Mutational analysis of a nanobody designed against a Burkholderiales protein

The target is a phospholipase/carboxylesterase/thioesterase domain-containing protein from Burkholderiales.

Target sequence: MSDGSVVVARPQAPRALVLLFHGVGSSPANLVPLAQLIARQQPHARVVSVEGAHPASFGAGREWFPVAGVTEANRPERVAAALPSFESAVRKWQAEAGVAPAGTALVGFSQGAIMSLEATQAADLAHRVVAISGRFAQPPRQAPAGVTFRFVHGESDSVIPARFSVEAADRLRSLGADASAQLVPGLAHGIDDRAARLVLQALG

Starting nanobody, numbered sequentially rather than by an antibody scheme: QLQLVESGGGLVQAGGSMRLSCAASRNIIDYVVGWHRQAPGKQRELVAKINGMFITDADSVKGRFTISRDNTKNTVYLQMNSLKVEDTAVYYCAAYDQSKKEEYWGQGTQVTVSS

Folding the sequences together gives this model.
């Protein structure tokens, strides 16, 4: 899979695996500060910031699926096309850590959150998804067994409106999932210290 | 060389709002970008910055100011709400290339908040 992923914590016999997925045009290095906070909170976890599958269409950095020309109509198919590679990456890290889906948490930002959320609709990959400034490609269709969902979203986000997190959490709960959304006032598309604390709470 | 041009400053009454823009001469997705300000007789201070996905705000503006960027327009914004006389300053756009350790600055735009 990608060789540019950054392993932030490597305990000898990990009992948990935390995988972080960056946004479009970014890289694994940009999530390392958040990954380090997670590693301090969970000393028995393997913590990896995963590299996006493709070079971004514009600029430097990586992406999970093409964003150029993306619409509400075509996003589901673009995400679906990217899911096999995403699932393979998750399973590769699970095999290397010796940690099953029941010990795996996915922490995604923006496009990485979209992939993390949609992947659990398609496969048994994790027990927890923490979605930061993200959304589903389409409304969630089912409540995956044994998966908890935690959304953290800047209330002033003009890239992915915060209502996507609120509506997704509500829909997942109506389908029977353990899901919640927390909004951060005055925060745009990004992660500040308040959002980081909420992510740590969501994992703890 | 990366060029940064601020706009949107001016005179505003206390309690009002103002939006600053910073146009960059090329793509800034890989830069740490942000806003600093310098009030008369004071040192320049960070107002807000974006480093990758992370946003940092000064305590004095937290909850009132929102930094954002539009990478398709190579532009960084600062939305300033609930302005106070103490926010009067020259506001500078800044960009930092972490790999080359080089800083780039705009020439600044004056914001004056009257009571």
């Amino acid at each position: 899979m990608s060789d540019g992923s950054v392993v932030v914590a490597r305990p000898q016999a990990p009992r948990a695996l935390v995988l972080l997925f960056h946004g479009v045009g970014s890289s694994p290095a940009n999530l390392v500060p958040l990954a380090q906070l997670i590693a301090r909170q969970q000393p028995h976890a393997r913590v990896v910031s995963v590299e996006g599958a493709h070079p971004a269409s514009f600029g430097a950095g990586r992406e999970w699926f093409p964003v150029a020309g993306v619409t509400e109509a075509n996003r589901p198919e673009r995400v679906a096309a990217a899911l096999p590679s995403f699932e393979s990456a998750v399973r590769k890290w699970q095999a290397e850590a010796g940690v099953a889906p029941a010990g795996t948490a996915l922490v995604g930002f923006s496009q990485g959150a979209i992939m993390s959320l949609e992947a659990t609709q398609a496969a048994d990959l994790a027990h927890r998804v923490v979605a930061i400034s993200g959304r589903f490609a389409q409304p969630p269709r089912q409540a995956p067994a044994g998966v908890t969902f935690r959304f953290v979203h800047g209330e002033s986000d003009s890239v992915i409106p915060a209502r996507f997190s609120v509506e997704a959490a509500d829909r997942l709960r109506s389908l029977g999932a353990d899901a919640s959304a927390q909004l951060v006032p005055g925060l745009a598309h990004g992660i500040d210290d308040r959002a980081a604390r909420l992510v740590l709470q969501a994992l703890g | 060389q990366l060029q940064l041009v601020e706009s949107g400053g001016g005179l505003v009454q206390a309690g009002g709002s103002m939006r600053l823009s910073c146009a960059a001469s090329r793509n800034i997705i890989d830069y740490v970008v942000g806003w600093h300000r310098q009030a008369p007789g004071k040192q320049r201070e960070l107002v807000a910055k974006i480093n990758g996905m992370f946003i940092t705000d000064a305590d004095s503006v937290k909850g009132r100011f929102t930094i954002s960027r539009d990478n398709t327009k190579n532009t960084v914004y600062l939305q300033m709400n609930s302005l106070k006389v103490e926010d009067t300053a020259v506001y500078y756009c800044a960009a930092y290339d972490q790999s080359k350790k080089e800083e780039y600055w705009g020439q600044g735009t004056q914001v004056t908040v009257s009571s």

All structures and effects on binding are computed rather than measured, and reflect how a structure prediction model rates each interface.

Step 1 combines G52→R and I55→T in the binder's CDR2. G52 only grazes target N30, while I55 rests against target L187 and G190 and shares a backbone hydrogen bond with I191. Predicted affinity is far lower, so the starting design remains the template. The variant cannot be placed reliably on the target. Crowding by arginine or the loss of isoleucine's nonpolar surface could be responsible.

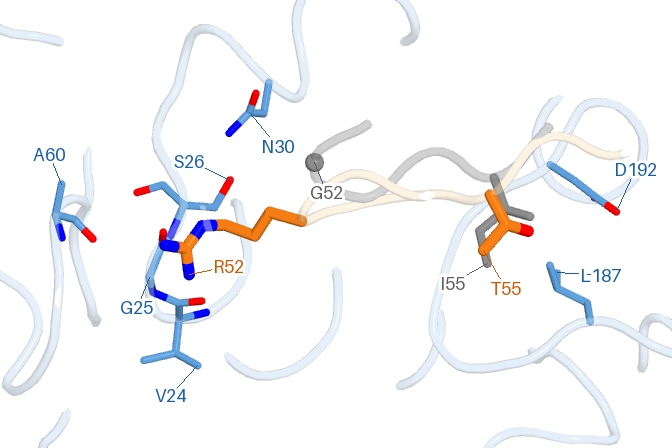
G52→R and I55→T are overlaid on the earlier pose near target N30, L187 and D192, with old side chains gray, new ones orange and target residues blue. These views use one predicted model apiece and draw its polar contacts as dashes; the text goes by what most predictions agree on, which may be fewer bonds.

Step 2 pairs D30→I in CDR1 with F54→V in CDR2. Binder D30 lies at the edge of contact with target A60, and F54 leans on target I191. The calculation strongly disfavors the pair, and the template stands. No dependable pose emerges, so the contacts cannot show which mutation does the damage.

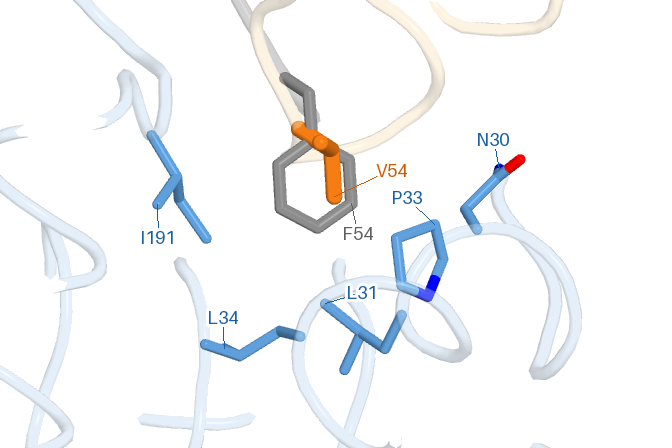
F54→V is shown with target N30, L31, P33, L34 and I191.

Step 3 introduces M53→E and D57→Q in CDR2. M53 sits among target H22, N30, L31 and F109, with its backbone bonded to that of I191, while D57 lies near the like charge of target D192. The variant is superior by the score and becomes the template. E53 hydrogen-bonds to target S26 and the G23 backbone, contacts L31, F109 and I191, and keeps the backbone bond. Q57 only brushes target G186, D192 and R194. Glutamate plausibly satisfies polar groups that methionine cannot, and glutamine may relieve repulsion, but this step does not separate the two.

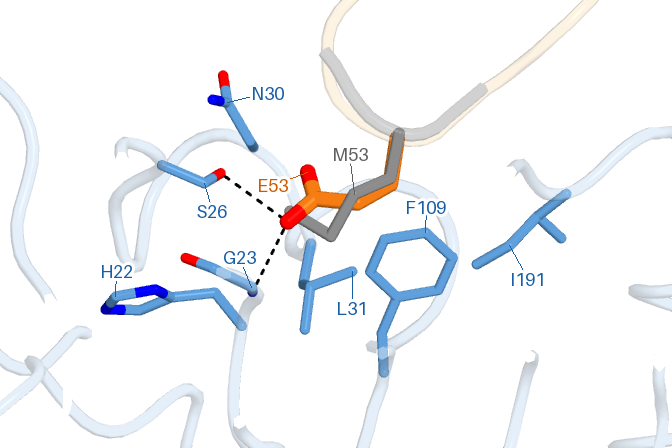
M53→E is shown among target G23, S26, L31, F109 and I191.

Step 4 makes E103→R in CDR3, where the glutamate has no persistent contact with the target. Predicted affinity is higher, and the mutation is carried forward. R103 has no persistent contact either, and binder I29 loses its packing against target G25. The contacts do not explain the gain.

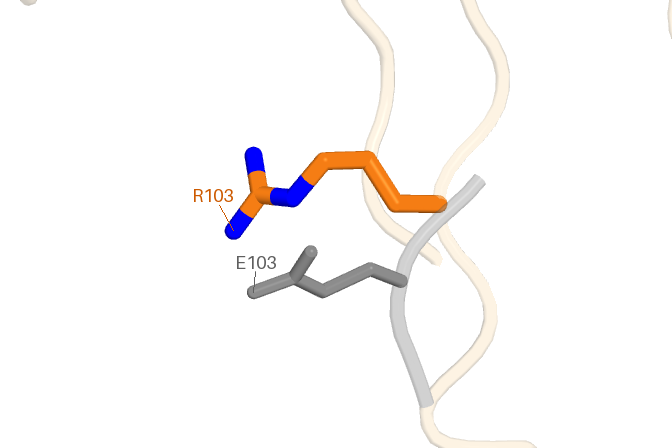
E103→R is shown with no target residue near enough to draw.

Step 5 tests I29→Q in CDR1, where the isoleucine touches target F58. The calculation rates the two designs about equally, and the template keeps I29. Q29 exchanges that packing for a hydrogen bond to the backbone of target G25, apparently an even trade.

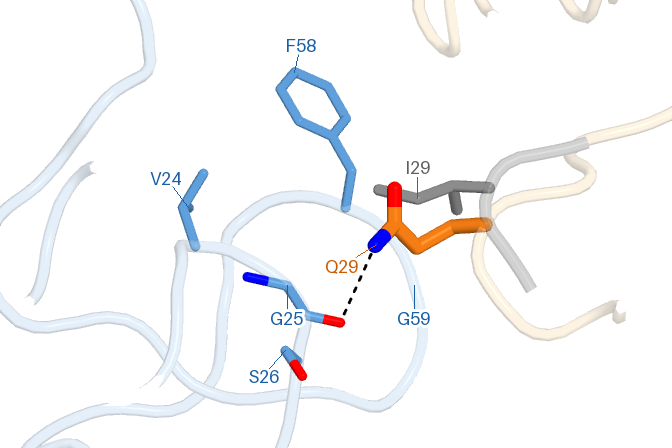
I29→Q is shown near target G25 and F58.

Step 6 applies E53→M alone. E53 hydrogen-bonds to target G23, S26 and I191 and lies against L31 and F109. The variant is expected to be a much weaker binder and is dropped. M53 keeps the I191 backbone bond and the nonpolar packing, and adds contacts with target N30. However, the G23 and S26 bonds disappear, as does a bond from binder D30 to the backbone of target A60. Because Q57 is unchanged, the result supports glutamate in its own right, probably for its polar contacts.

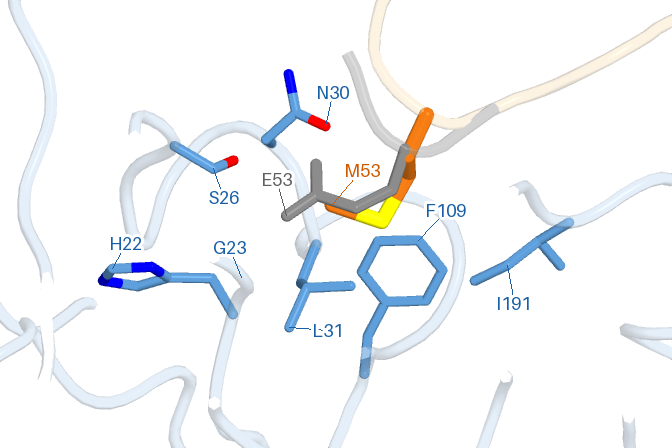
E53→M is shown with target G23, S26, N30, L31 and F109.

Step 7 joins E53→F to I55→S, replacing both the glutamate bonded to target G23 and S26 and the isoleucine against target L187 and G190. The pair is far inferior by the score and is not kept. The model finds no convincing placement for it. Phenylalanine cannot form glutamate's hydrogen bonds, and serine offers little nonpolar surface, so either may contribute.

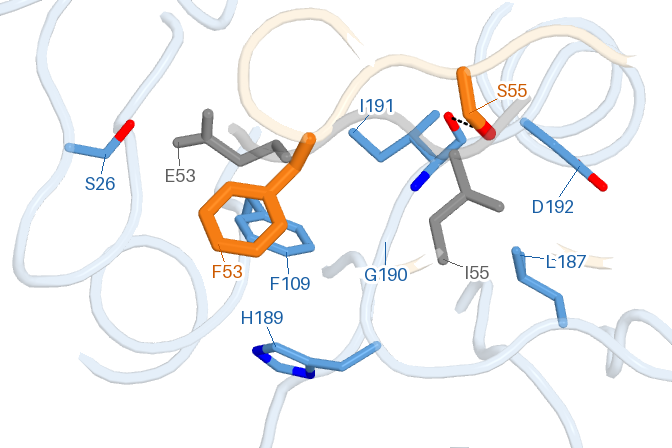
E53→F and I55→S are shown with target S26, F109, L187, G190 and I191.

Step 8 combines I29→N and E53→Q. I29 contacts target F58, and E53 bonds to target G23 and S26 beside L31 and F109. Predicted affinity is much lower, leaving the template unchanged. N29 makes no lasting contact. Q53 retains the bonds to target G23 and I191 and gains bonds to N30, but loses S26 and L31. Binder D30 again loses its bond to target A60. A neutral amide may be a poor substitute for the carboxylate, although the mutation at position 29 could share the cost.

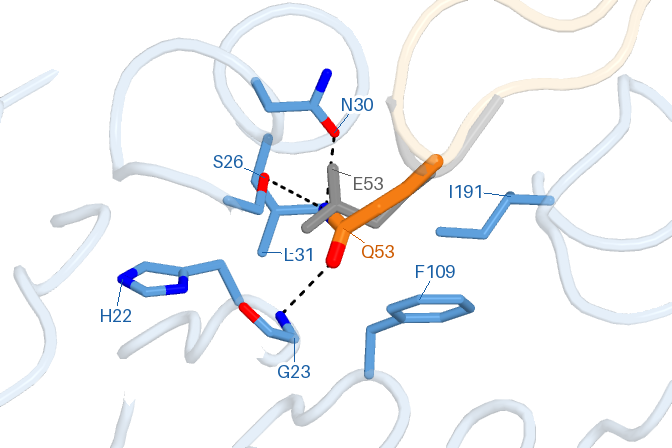
E53→Q is shown with target G23, S26, N30, F109 and I191.

Step 9 makes F54→W, where the phenylalanine lies against target L31, L34 and I191. The calculation favors this variant, which becomes the template. W54 covers target P33, L34 and I191 and hydrogen-bonds to the N30 backbone, while binder E53 regains packing against I191. The larger indole likely suits this patch because it offers both a broad nonpolar face and a hydrogen-bond donor.

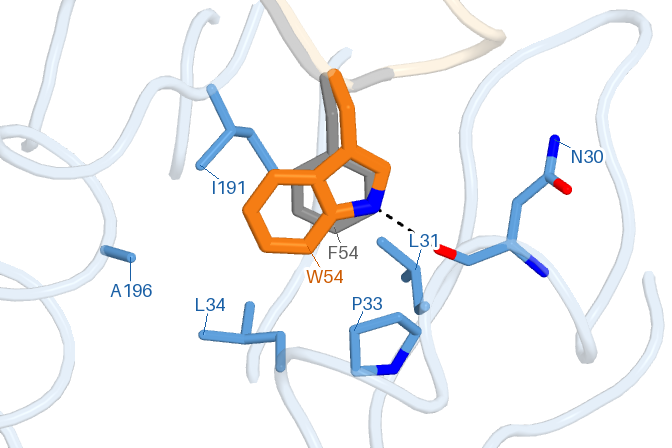
F54→W is shown with target N30, L31, P33, L34 and I191.

Step 10 tests I55→Y at the residue that meets target L187 and G190 and pairs with the I191 backbone. The variant is far inferior by the score, and I55 stays. Y55 preserves those interactions, reaches target A188 and H189, and bonds to the H189 backbone. These added contacts do not account for the loss, though the bulky ring may fit poorly beside the paired backbones.

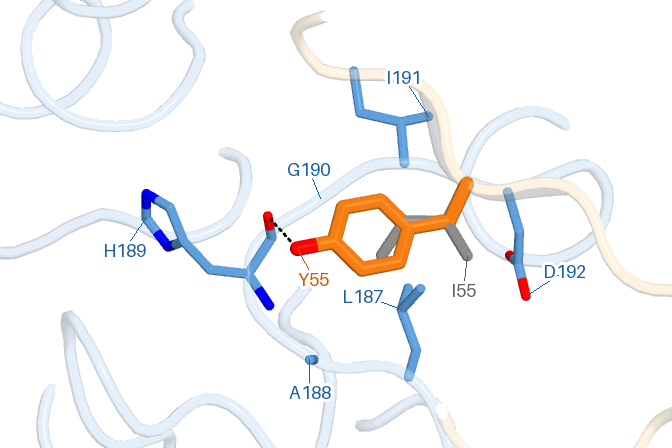
I55→Y is shown along target L187 through D192.

Step 11 couples D30→N with E53→M. Binder D30 now rests on target G59 and bonds to the A60 backbone, while E53 holds its bonds to target G23 and S26. The pair is disfavored by the calculation and set aside. Binder N30 scarcely reaches A60. M53 packs against target N30, L31, F109 and I191 without the G23 and S26 bonds, and binder K62 gains contact with target R194. Lost hydrogen bonds at either mutated site could explain the decline.

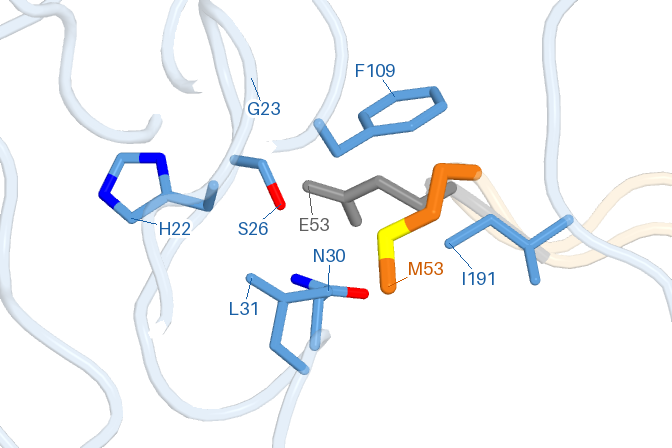
E53→M is shown near target G23, S26, N30, F109 and I191.

Step 12 makes E53→M by itself in the W54 template, replacing the same partner of target G23 and S26. Predicted affinity is lower, and E53 is retained. M53 contacts target H22, N30, L31, F109 and I191, with backbone hydrogen bonds to N30 and I191. The penalty is smaller than in step 6, but broader packing again seems unable to replace the carboxylate's bonds.

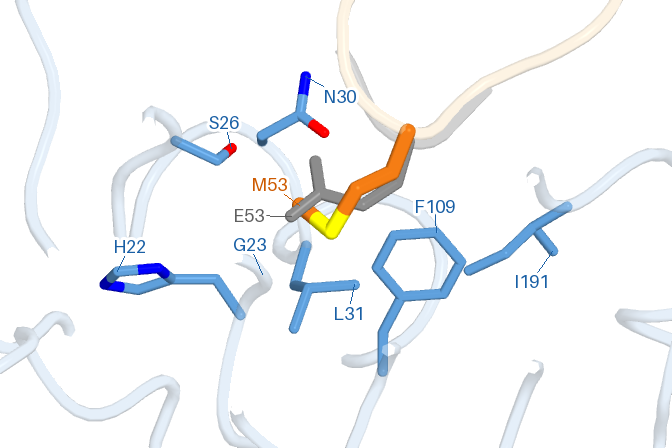
E53→M is shown with target H22, N30, L31, F109 and I191.

Step 13 introduces W54→I, where the tryptophan spans target P33, L34 and I191 and bonds to the N30 backbone. This variant is expected to be a weaker binder and is not adopted. I54 only skims target N30 and I191, although binder I55 gains contact with target D192. Isoleucine is probably too short to cover the patch, despite being nonpolar.

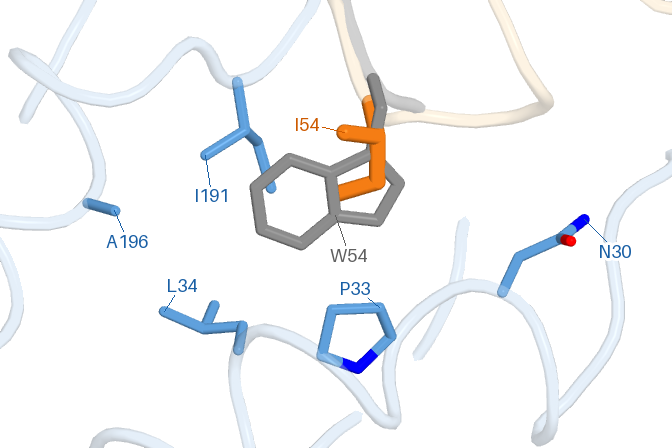
W54→I is shown with target N30, P33, L34 and I191.

Step 14 makes D30→M at the aspartate that contacts target G59 and bonds to the A60 backbone. By the score the variant is inferior, so the template holds. M30 lies against A60 without a hydrogen bond, suggesting that this target loop prefers a polar partner to nonpolar bulk.

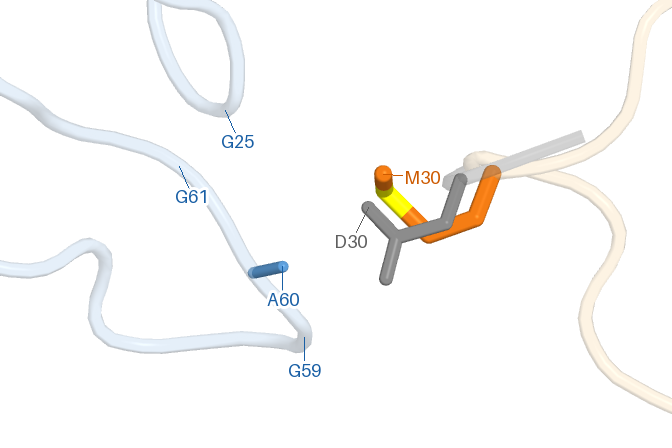
D30→M is shown with target G25, G59, A60 and G61.

Step 15 tests D30→G, replacing the same side chain beside target G59 and A60. Predicted affinity is lower, and D30 remains. G30 has no sustained contact with the target. Together with the methionine result, this suggests that the aspartate's interactions are useful, though glycine may also loosen CDR1.

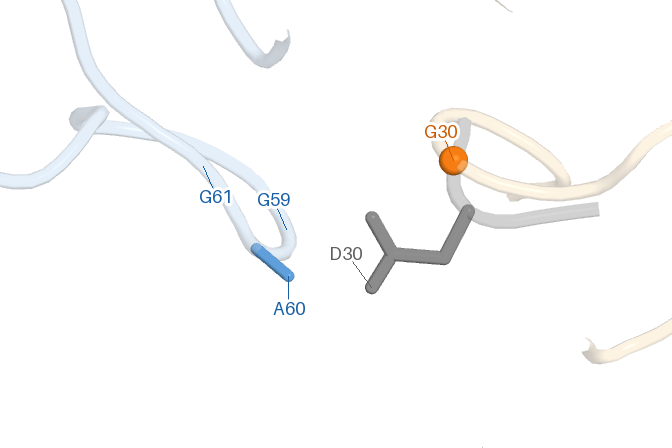
D30→G is shown with target G59, A60 and G61.

The best design overall is the template from step 9, carrying M53→E, F54→W, D57→Q and E103→R. Its predicted affinity is far higher than that of the starting nanobody, and its interface is modelled with confidence.

Final sequence: QLQLVESGGGLVQAGGSMRLSCAASRNIIDYVVGWHRQAPGKQRELVAKINGEWITQADSVKGRFTISRDNTKNTVYLQMNSLKVEDTAVYYCAAYDQSKKERYWGQGTQVTVSS

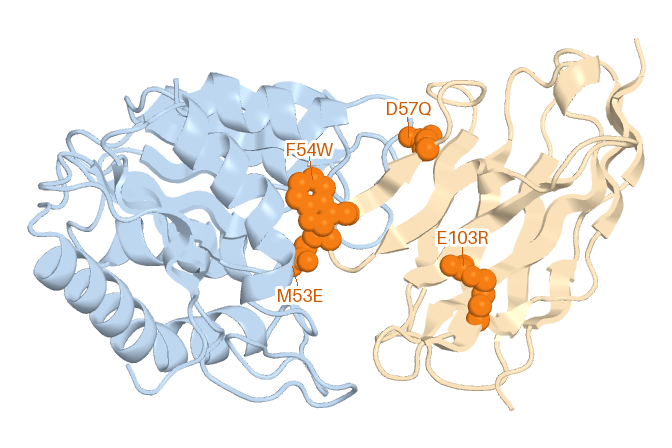
The final complex is shown with the target pale blue, the binder pale orange and the side chains that differ from the start as orange spheres.

For this target, the predictions favor an interface centered on CDR2, with the backbones of binder positions 53 and 55 bonded to target I191. Position 53 does best with glutamate, which reaches target G23 and S26 while packing against L31, F109 and I191. Position 54 prefers a large aromatic side chain, tryptophan among those tried, over target P33, L34 and I191. Position 55 favors the compact, nonpolar isoleucine against target L187 and G190. Around this core, binder D30 bonds to the target A60 backbone, while the unmutated framework residues K62 and T66 supply a salt bridge to target D193 and a hydrogen bond to the G186 backbone, respectively. Binder Q57 avoids a like charge near target D192 but is never tested alone, and R103 is favored for no evident structural reason.

The predictions argue against methionine at binder position 53, isoleucine at 54, tyrosine at 55, and methionine or glycine at 30, even where the new residue touches more of the target. Arginine at 52, glutamine or phenylalanine at 53, valine at 54 and small polar residues at 55 also warrant caution, although each is disfavored only as part of a pair.